User: How can a nanobody grip a patch of helices and loops that mixes charged side chains, hydrophobic ones and exposed backbone? The target is type III pantothenate kinase from Sphaerobacteraceae.

Target sequence: MLLVLDVSNRQTAVALFDADRSGPWWISTDPNRTADEVGLLLETLLRHRGVDPTRLRGAVLGSVVPALTRTVSQACARYLGLEPLVVGPGVRTGVRVRTDNPREVGPDRIANALAAFRRYGGPAVVVDFSSTTTFDAVSAQGDYLGSAIAPGLDMASGALAQRAAQLREVELLRPERVIGRNTVAAIQSGLVFGFAALVDGIAERMKSELGGGRVIATGPDVGPVQAEARSIDVVDPMLTLDGLHLIWELNAGEGSSR

Starting nanobody: QVKLEESGGGSVQAGGSLRLSCAASGHFSSNAIMGWFRQVPGKEREGVARILLSEGRAWYADSVRDRFTISQDNAKNTVYLQMNSLKLEDTAIYYCTLQPVGRSGVGGYPNVWGQGTQVTVSS

Predicted starting complex, target first:
């Protein structure tokens, strides 16, 4: 049984990989948490689910929040008796990064690229609808070639409410028509149909540079945009967790007697 | 470069006791998790007990809780598993393990394994 931890900016996913995947379960991401707070949360979550920590044979951690990387590792050691594999420099990822500064590519984007390539082949464009909207280009050989980064849906919605008089936060729902006849519908149209158009425009430009390929979408905010973005071929909500699992497998095989 | 040598295995009647020892040699950090896994033929290896050497905190499988005790002697770089009230289902090959803590790129799985020692509980 493998523990998989994905620390994102807003939420941290906790999953277990065995014959089947269990989870994900979610805790809020708080950079100010101590190792003891994180450790008690993880231990309590596992015990509540009836999971004996000694059945964990390994763990893997992907973190985009630097303050929590060591904190979560210490929590695992102190409360689970298990040191996680921290995805980062010096870890075999199965993905050759061909950008100018490979160290800048976060573990979530590497995990997404690996999972997308292994499950769907290359070339591929991965679109992740999270705190930002990211587009990651994967070659026919499975290499990470580069990216585009746009605001996330929640970020854009918040900016409208903060910066424009008489505008307010709205639910991220598809309106009936693109021509909104009131402020709520107008905002929803611009966010949902506008981001669908953004996704299609960038994905088609990337596919042209790649010579074809599939567009794989993931992330918590894919729902509102999914039906309107014509470029999306596959929606895979577990892509990051599956990628972290694959990275762990690449490293667990070395020096192991099983 | 780390080597683990187990000892103390053997045969015992149900209800009896055994003490396993694991001596670690070579270069390793005092910040490590040492422990014991066991394997019954035809089954996967399972965790039995673990100890965080820096803090002395221990974890036990539910099946051995209150019967087995893991302890350490840091002066000898040795970990012990005291196995009391042994049951037929405790029959297995017992492996000592070591996992470094706080080293980038080497975590995620016990990196060092002993050769294993047979424990047989009869009748």
């Amino acid at each position: 049984m493998l523990l998989v931890l994905d620390v994102s900016n807003r939420q941290t996913a906790v999953a277990l990989f065995d014959a089947d995947r269990s989870g994900p379960w979610w805790i809020s991401t708080d950079p100010n948490r101590t190792a003891d707070e994180v450790g008690l949360l993880l231990e309590t979550l596992l015990r509540h689910r009836g999971v004996d920590p000694t059945r964990l044979r390994g763990a893997v951690l992907g973190s985009v929040v630097p303050a929590l990387t060591r904190t979560v590792s210490q929590a695992c050691a102190r409360y689970l008796g298990l040191e996680p594999l921290v995805v980062g420099p010096g870890v075999r990822t199965g993905v050759r990064v061909r950008t100018d500064n490979p160290r800048e590519v976060g573990p979530d984007r590497i995990a997404n690229a690996l999972a997308a390539f292994r499950r769907y082949g290359g070339p591929a464009v991965v679109v992740d609808f999270s705190s930002t909207t990211t587009f990651d280009a994967v070659s026919a050989q499975g290499d990470y070639l580069g990216s585009a980064i746009a605001p996330g849906l929640d970020m854009a919605s918040g900016a409208l409410a903060q910066r424009a008089a008489q505008l307010r936060e709205v639910e991220l729902l598809r309106p009936e028509r693109v021509i909104g006849r009131n402020t709520v519908a107008a905002i929803q149209s611009g966010l949902v149909f506008g981001f669908a158009a953004l996704v299609d425009g960038i994905a088609e430009r990337m596919k042209s540079e790649l010579g074809g390929g599939r567009v794989i979408a993931t992330g918590p905010d894919v729902g509102p945009v999914q039906a309107e973005a014509r470029s999306i071929d596959v929606v895979d909500p577990m892509l990051t967790l599956d990628g972290l699992h694959l990275i762990w497998e690449l490293n667990a095989g070395e020096g192991s007697s099983r | 470069q780390v080597k683990l040598e187990e000892s103390g295995g053997g045969s015992v009647q149900a209800g009896g006791s055994l003490r396993l020892s694991c001596a670690a040699s070579g270069h390793f950090s005092s910040n490590a998790i040492m422990g014991w896994f066991r394997q019954v033929p035809g089954k996967e290896r399972e965790g039995v007990a673990r100890i965080l050497l820096s803090e002395g905190r221990a974890w036990y499988a539910d099946s051995v809780r209150d019967r087995f005790t893991i302890s350490q002697d840091n002066a000898k770089n040795t970990v012990y598993l005291q196995m009391n009230s042994l049951k037929l289902e405790d029959t297995a090959i017992y492996y000592c393990t070591l996992q470094p803590v706080g080293r980038s790129g080497v975590g995620g799985y016990p990196n060092v394994w002993g050769q294993g020692t047979q424990v047989t509980v009869s009748s």

Advisor: It has to match the shape while giving buried polar groups hydrogen-bond partners. Every structure and binding verdict here rests on prediction, with nothing measured. Numbering runs sequentially along each chain, without an antibody scheme. Each candidate is compared with the baseline, the best design so far.

User: Do R57Y, G108E and Y109L together improve, impair or maintain binding?

Advisor: They likely impair it severely, and no reliable pose emerges. In the starting binder, Arg57 of CDR2 forms a salt bridge with target Glu43. In CDR3, Gly108 hydrogen-bonds to target Ala59, Glu83 and Trp248, while Tyr109 rests against that tryptophan. Losing the charge, crowding the glycine's place or removing the ring could each be responsible.

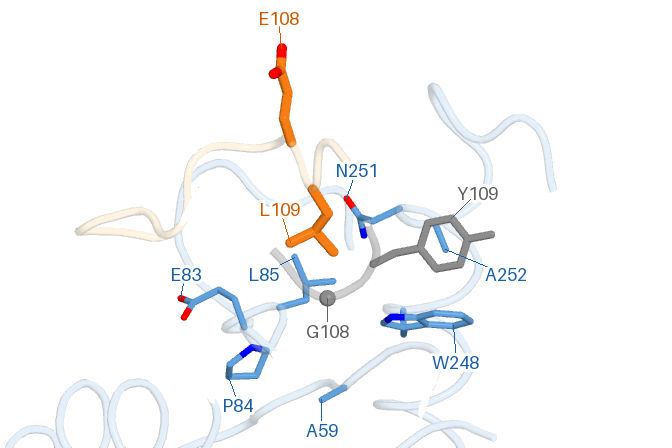
Y109L and G108E overlaid on the earlier pose near target Ala59, Glu83 and Trp248, with old side chains gray, new ones orange and target residues blue. In every panel, a dashed line is a polar contact in that particular model; the text goes by what most predictions agree on, which may be fewer bonds.

User: Is the nanobody a worse binder after S30N?

Advisor: No, it is predicted to bind about the same. Neither serine nor asparagine at this CDR1 position keeps in contact with the target, so the baseline stays.

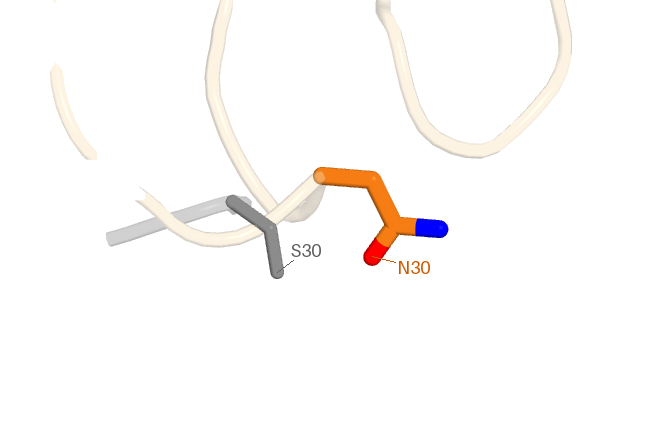
S30N, with no target residue near enough to draw.

User: Does G107W represent an improvement?

Advisor: No, a large predicted regression, with no dependable pose. The binder's Gly107 in CDR3 only grazes target Glu83, Pro84 and Leu85. Tryptophan may find no room there, or the loop may need glycine's backbone freedom.

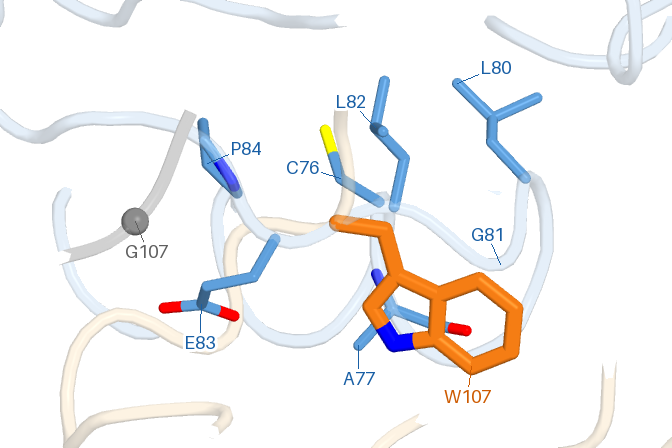
G107W overlaid on the earlier pose, near target Ala77, Leu82, Glu83 and Pro84.

User: Is binding worse or better with I33V?

Advisor: Worse, in the prediction. The binder's Ile33 in CDR1 lies against target Gly81 and Leu82, and valine, one carbon shorter, loses that contact. Binder Leu52 and Arg57 also lose their packing against target Arg78 and Tyr79, and Gly102 its hydrogen bond to target Glu83. Isoleucine's reach seems to help seat the other loops.

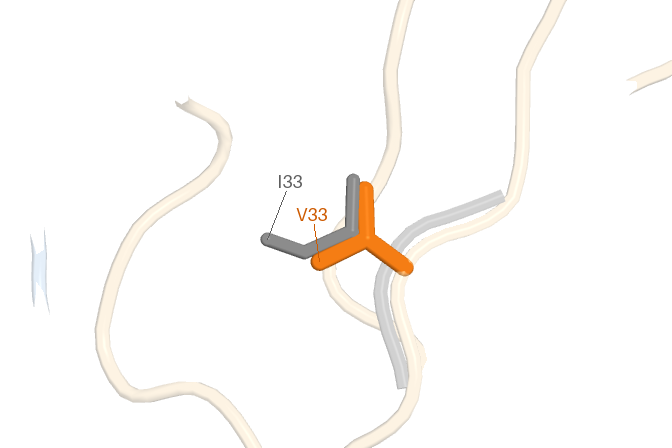
I33V, with the old binder overlaid on the new pose and no target residue near enough to draw.

User: How would binding shift with V106P?

Advisor: It is predicted to strengthen, making this the new baseline. The binder's Val106 in CDR3 has no lasting contact, and proline just brushes target Leu85. Elsewhere, binder Arg50 gains packing against target Gly81, while Tyr109 loses it against target Ala252. These small changes explain little, but proline may stiffen the loop in a useful shape.

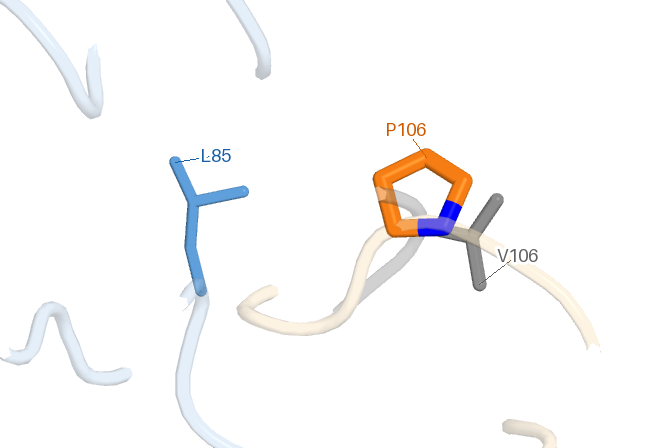
V106P beside target Leu85.

User: What is your estimate for I33L with P110L?

Advisor: They likely maintain binding, so neither is kept. The binder's Leu33 still reaches target Gly81 and Leu82. In CDR3, Leu110 settles against target Ala252, where proline only skimmed target Arg57. The pose moves: binder Tyr109 gains a hydrogen bond to target Asn251, but binder Arg50 loses one to the backbone of target Leu80. Gains and losses appear to cancel.

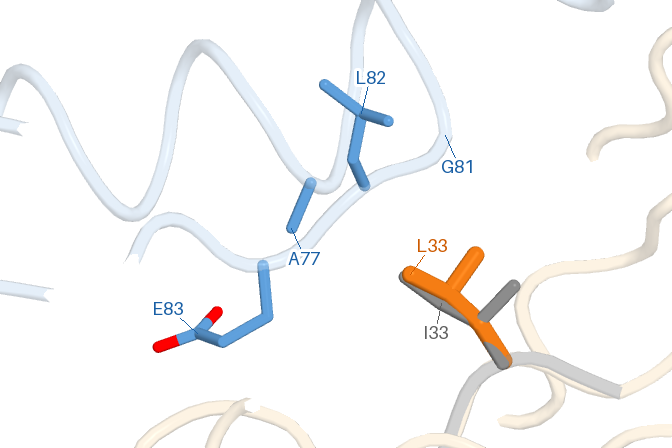
I33L near target Ala77, Gly81, Leu82 and Glu83.

User: Does V101I make it a worse binder?

Advisor: No, modelled binding is about the same. Valine and isoleucine at this CDR3 position both sit against target Ala77 and Glu83. The extra carbon fits but finds no new partner, so valine stays.

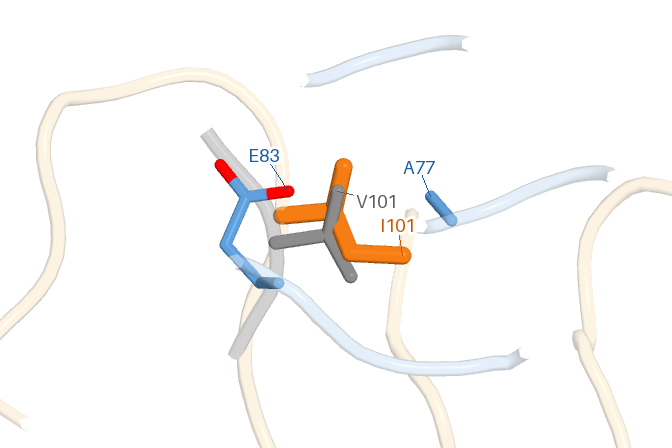
V101I beside target Ala77 and Glu83.

User: Are R57K and P106K together an improvement?

Advisor: No, predicted binding falls sharply and the pose becomes uncertain. The binder's Arg57 pairs with target Glu43 and hydrogen-bonds to the backbone of target Arg78. Lysine keeps the charge but lacks the broad guanidinium group that can serve several partners. The other mutation removes the helpful proline, so the blame cannot be assigned.

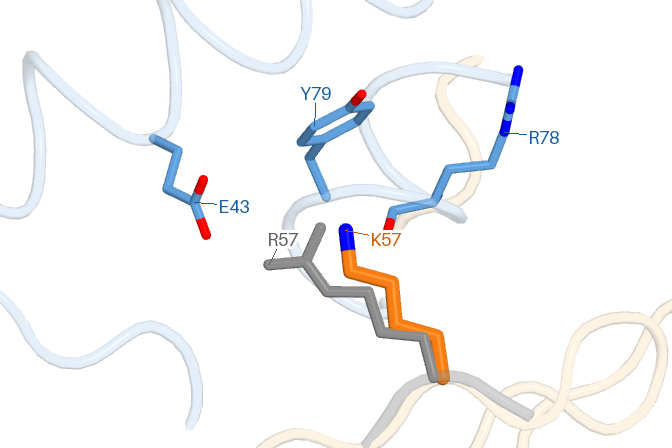
R57K overlaid on the earlier pose, near target Glu43, Arg78 and Tyr79.

User: Is binding worse or better with V101Y?

Advisor: Much worse, as modelled. Where the binder's valine fits against target Ala77 and Glu83, tyrosine makes only glancing contact with target Gln74 and Glu83. Binder Arg50 and Glu55 lose packing against target Leu82 and Arg78, and a new hydrogen bond from binder Gly107 to target Trp248 does not compensate. Since isoleucine is tolerated, this spot seems to suit a compact aliphatic side chain.

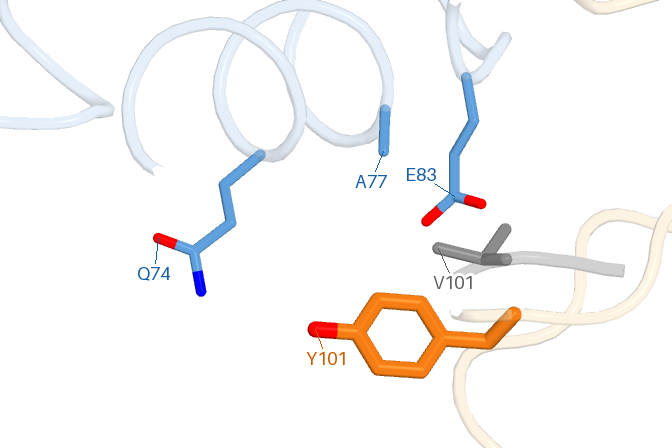
V101Y near target Gln74, Ala77 and Glu83.

User: How would binding shift if the binder took on R50L and L52I?

Advisor: It would likely weaken greatly, and no trustworthy pose is found. The binder's Arg50 in CDR2 hydrogen-bonds to the backbone of target Pro53, Leu56, Leu80 and Gly81. Arginine suits such a cluster of carbonyl oxygens, whereas leucine's side chain has no donor. That is a plausible cause, although reshaping binder Leu52, which leans on target Arg78, may contribute.

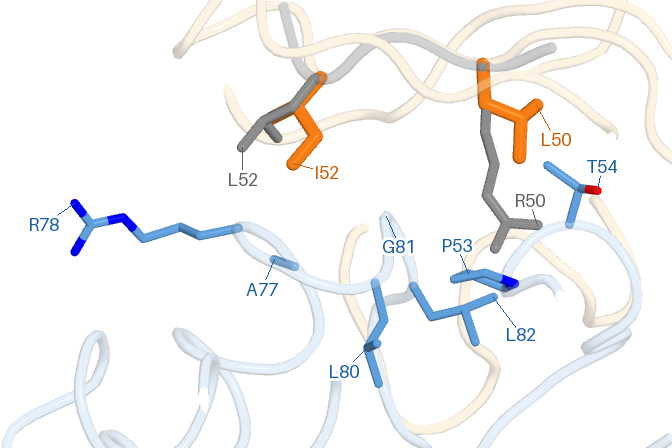
R50L and L52I overlaid on the earlier pose, near target Pro53, Arg78, Leu80 and Gly81.

User: Do A58T and G105V improve, impair or maintain binding?

Advisor: They likely improve it, and both join the baseline. Binder position 58 in CDR2 has no stable contact before or after, and Val105 in CDR3 adds only a light touch on target Val86. Its neighbours do more: Ser104 now packs against target Arg70, Pro106 meets target Gly88, and Gly107 forms a backbone-to-backbone hydrogen bond with target Val86. Binder Arg50 and Tyr109 lose some packing. CDR3 appears to settle better, though neither mutation can be credited alone.

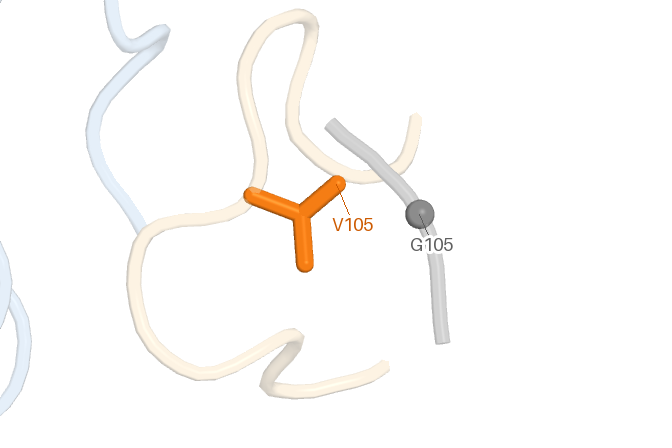
G105V, with the old binder overlaid on the new pose and no target residue near enough to draw.

User: Is it a worse binder after G102T and S104Y?

Advisor: Yes, it is predicted to bind far worse, with no convincing pose. The binder's Gly102 lies just beside target Glu83, and Ser104 sits against target Thr69 and Arg70. Both replacements add bulk where CDR3 runs close to the target, so crowding at either is plausible.

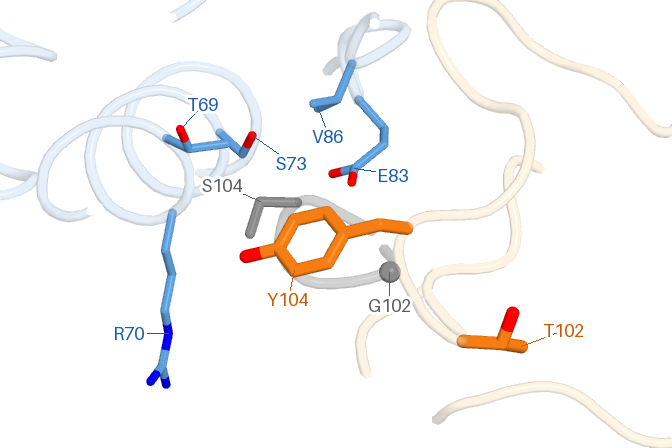
S104Y and G102T overlaid on the earlier pose, near target Thr69, Arg70, Ser73 and Glu83.

User: Does the variant with R103Q, S104G and N111R represent an improvement?

Advisor: Yes, a predicted improvement, and all three CDR3 mutations carry forward. The binder's Arg103 only grazes target Glu83, whereas neutral Gln103 hydrogen-bonds to target Arg70. Gly104 trades serine's packing for light contact with target Thr69, Arg70, Ser73 and Val86. Binder Arg111 hydrogen-bonds to the backbone of target Arg57, where asparagine had no regular partner. The new bonds may explain the gain, but their shares are unknown.

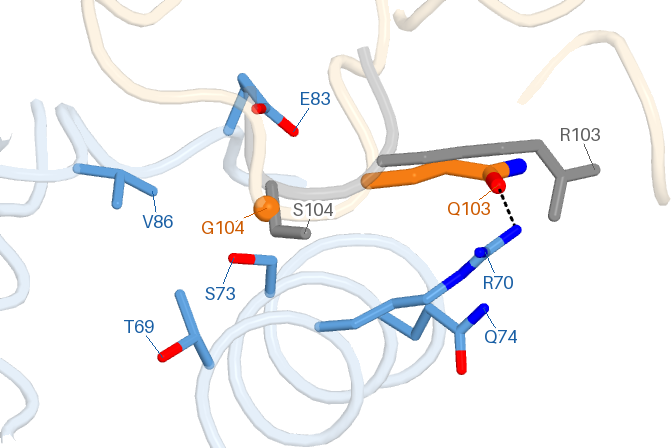
S104G and R103Q near target Thr69, Arg70, Ser73 and Glu83.

User: Is binding worse or better with W59G, G102D and P106D?

Advisor: Far worse by prediction, and the pose is unresolved. The binder's Trp59 in CDR2 covers target Pro53 and Arg78 through Gly81, and hydrogen-bonds to the backbone of target Tyr79. Glycine removes that whole surface. Aspartate at binder position 102 could repel target Glu83, to which Gly102 hydrogen-bonds, and at 106 it replaces a ring resting on target Gly88 and Pro89. Any of these could be costly.

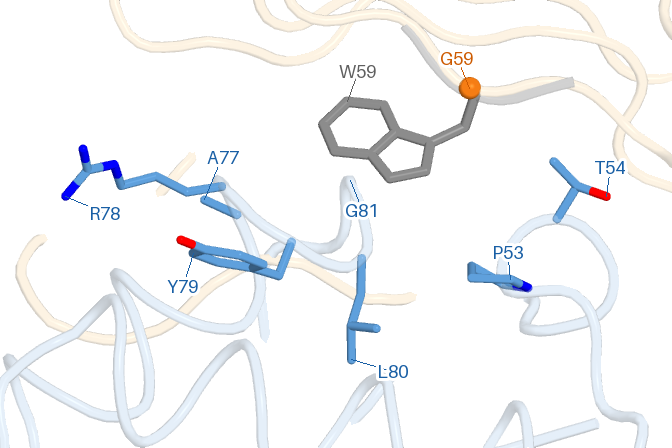
W59G overlaid on the earlier pose, near target Pro53, Arg78, Tyr79, Leu80 and Gly81.

User: How would binding shift with Q103R, G104S and G107N?

Advisor: It would likely weaken. Binder Arg103 swaps glutamine's hydrogen bond to target Arg70 for a close encounter between positive charges. Ser104 keeps none of glycine's light contacts. Asn107 loses the backbone bond to target Val86 and merely skims target Pro89, Gly90 and Val91. Repulsion and a displaced loop both fit this result.

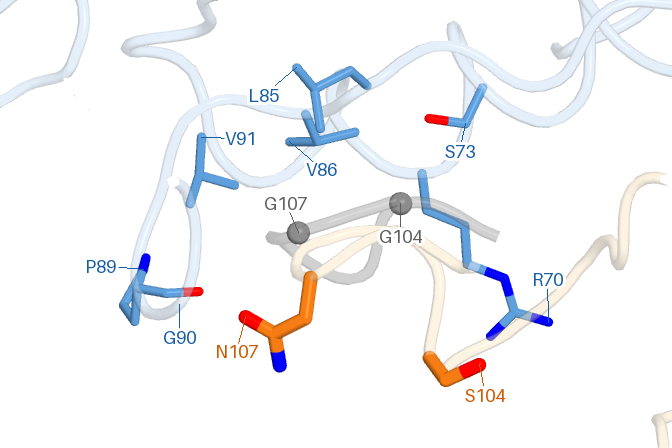
G107N and G104S near target Arg70, Val86, Pro89 and Val91.

User: What is your estimate for G104F with R111G?

Advisor: They likely impair binding badly. The binder's Phe104 finds no lasting contact where glycine lay close to target Thr69 and Arg70, and Gly111 loses the hydrogen bond to the backbone of target Arg57. The binder's own Arg57 regains its salt bridge to target Glu43 but loses packing against target Arg78. A poorly fitting ring, the missing bond or both may be responsible.

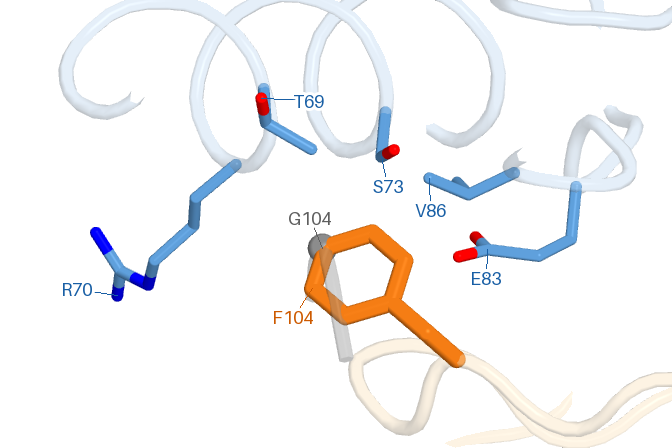
G104F near target Thr69, Arg70, Ser73 and Val86, with the old binder overlaid on the new pose.

User: Is it a worse binder after R50V and G104Y?

Advisor: Yes, it is expected to bind much worse, and no credible pose emerges. Valine cannot supply the hydrogen bonds from binder Arg50 to the target backbone, and tyrosine again puts a ring at binder position 104. Both kinds of change have accompanied large predicted losses before, but neither appears in isolation.

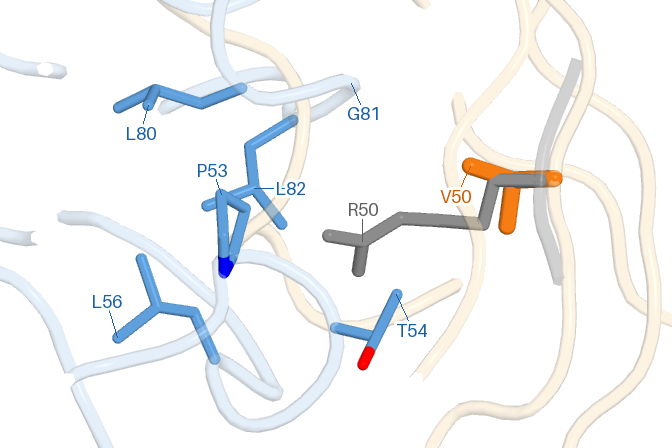
R50V overlaid on the earlier pose, near target Pro53, Leu56, Leu80 and Gly81.

User: Which design comes out best, and what does this target want from a binder?

Advisor: The best carries A58T, R103Q, S104G, G105V, V106P and N111R. It is predicted to bind far better than the starting nanobody, with a confidently modelled interface.

Final sequence: QVKLEESGGGSVQAGGSLRLSCAASGHFSSNAIMGWFRQVPGKEREGVARILLSEGRTWYADSVRDRFTISQDNAKNTVYLQMNSLKLEDTAIYYCTLQPVGQGVPGGYPRVWGQGTQVTVSS

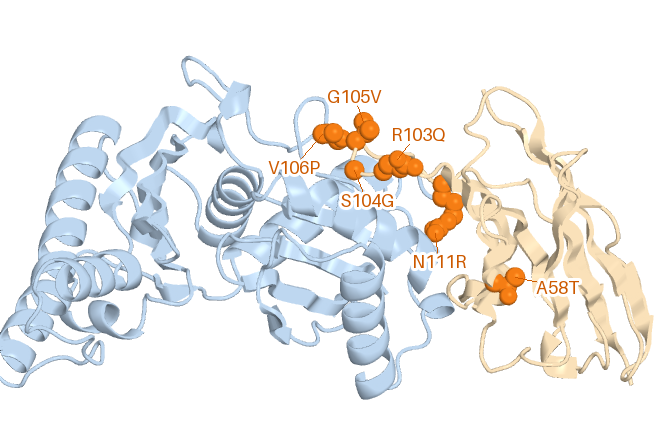
The final complex, with the target pale blue, the binder pale orange and side chains that differ from the start as orange spheres.

The predictions favor keeping the binder's anchors around target Arg78 through Leu82. Binder Arg50 donates hydrogen bonds to the target backbone, and Trp59 supplies a broad aromatic face. Leu52, Glu55 and Arg57 gather around target Arg78, with Glu55 forming a salt bridge. Binder position 33 appears to need the reach of isoleucine or leucine.

In CDR3, they favor a close-fitting loop: valine or isoleucine at 101 against target Ala77, neutral glutamine at 103 facing target Arg70, and proline at 106 against target Gly88 and Pro89. Glycines suit binder positions 102, 104 and 107, with 102 and 107 bonding through their backbones to target Glu83 and Val86. Arginine at binder position 111 reaches the backbone of target Arg57.

They disfavor shortening binder Ile33, placing aromatic rings at 101, 104 or 107, replacing Arg50 with a hydrophobic residue, and bringing positive charge close to target Arg70. The evidence is clearest at binder positions 33, 101, 106 and 107, where mutations appear singly; the rest is inferred from contacts and combined changes.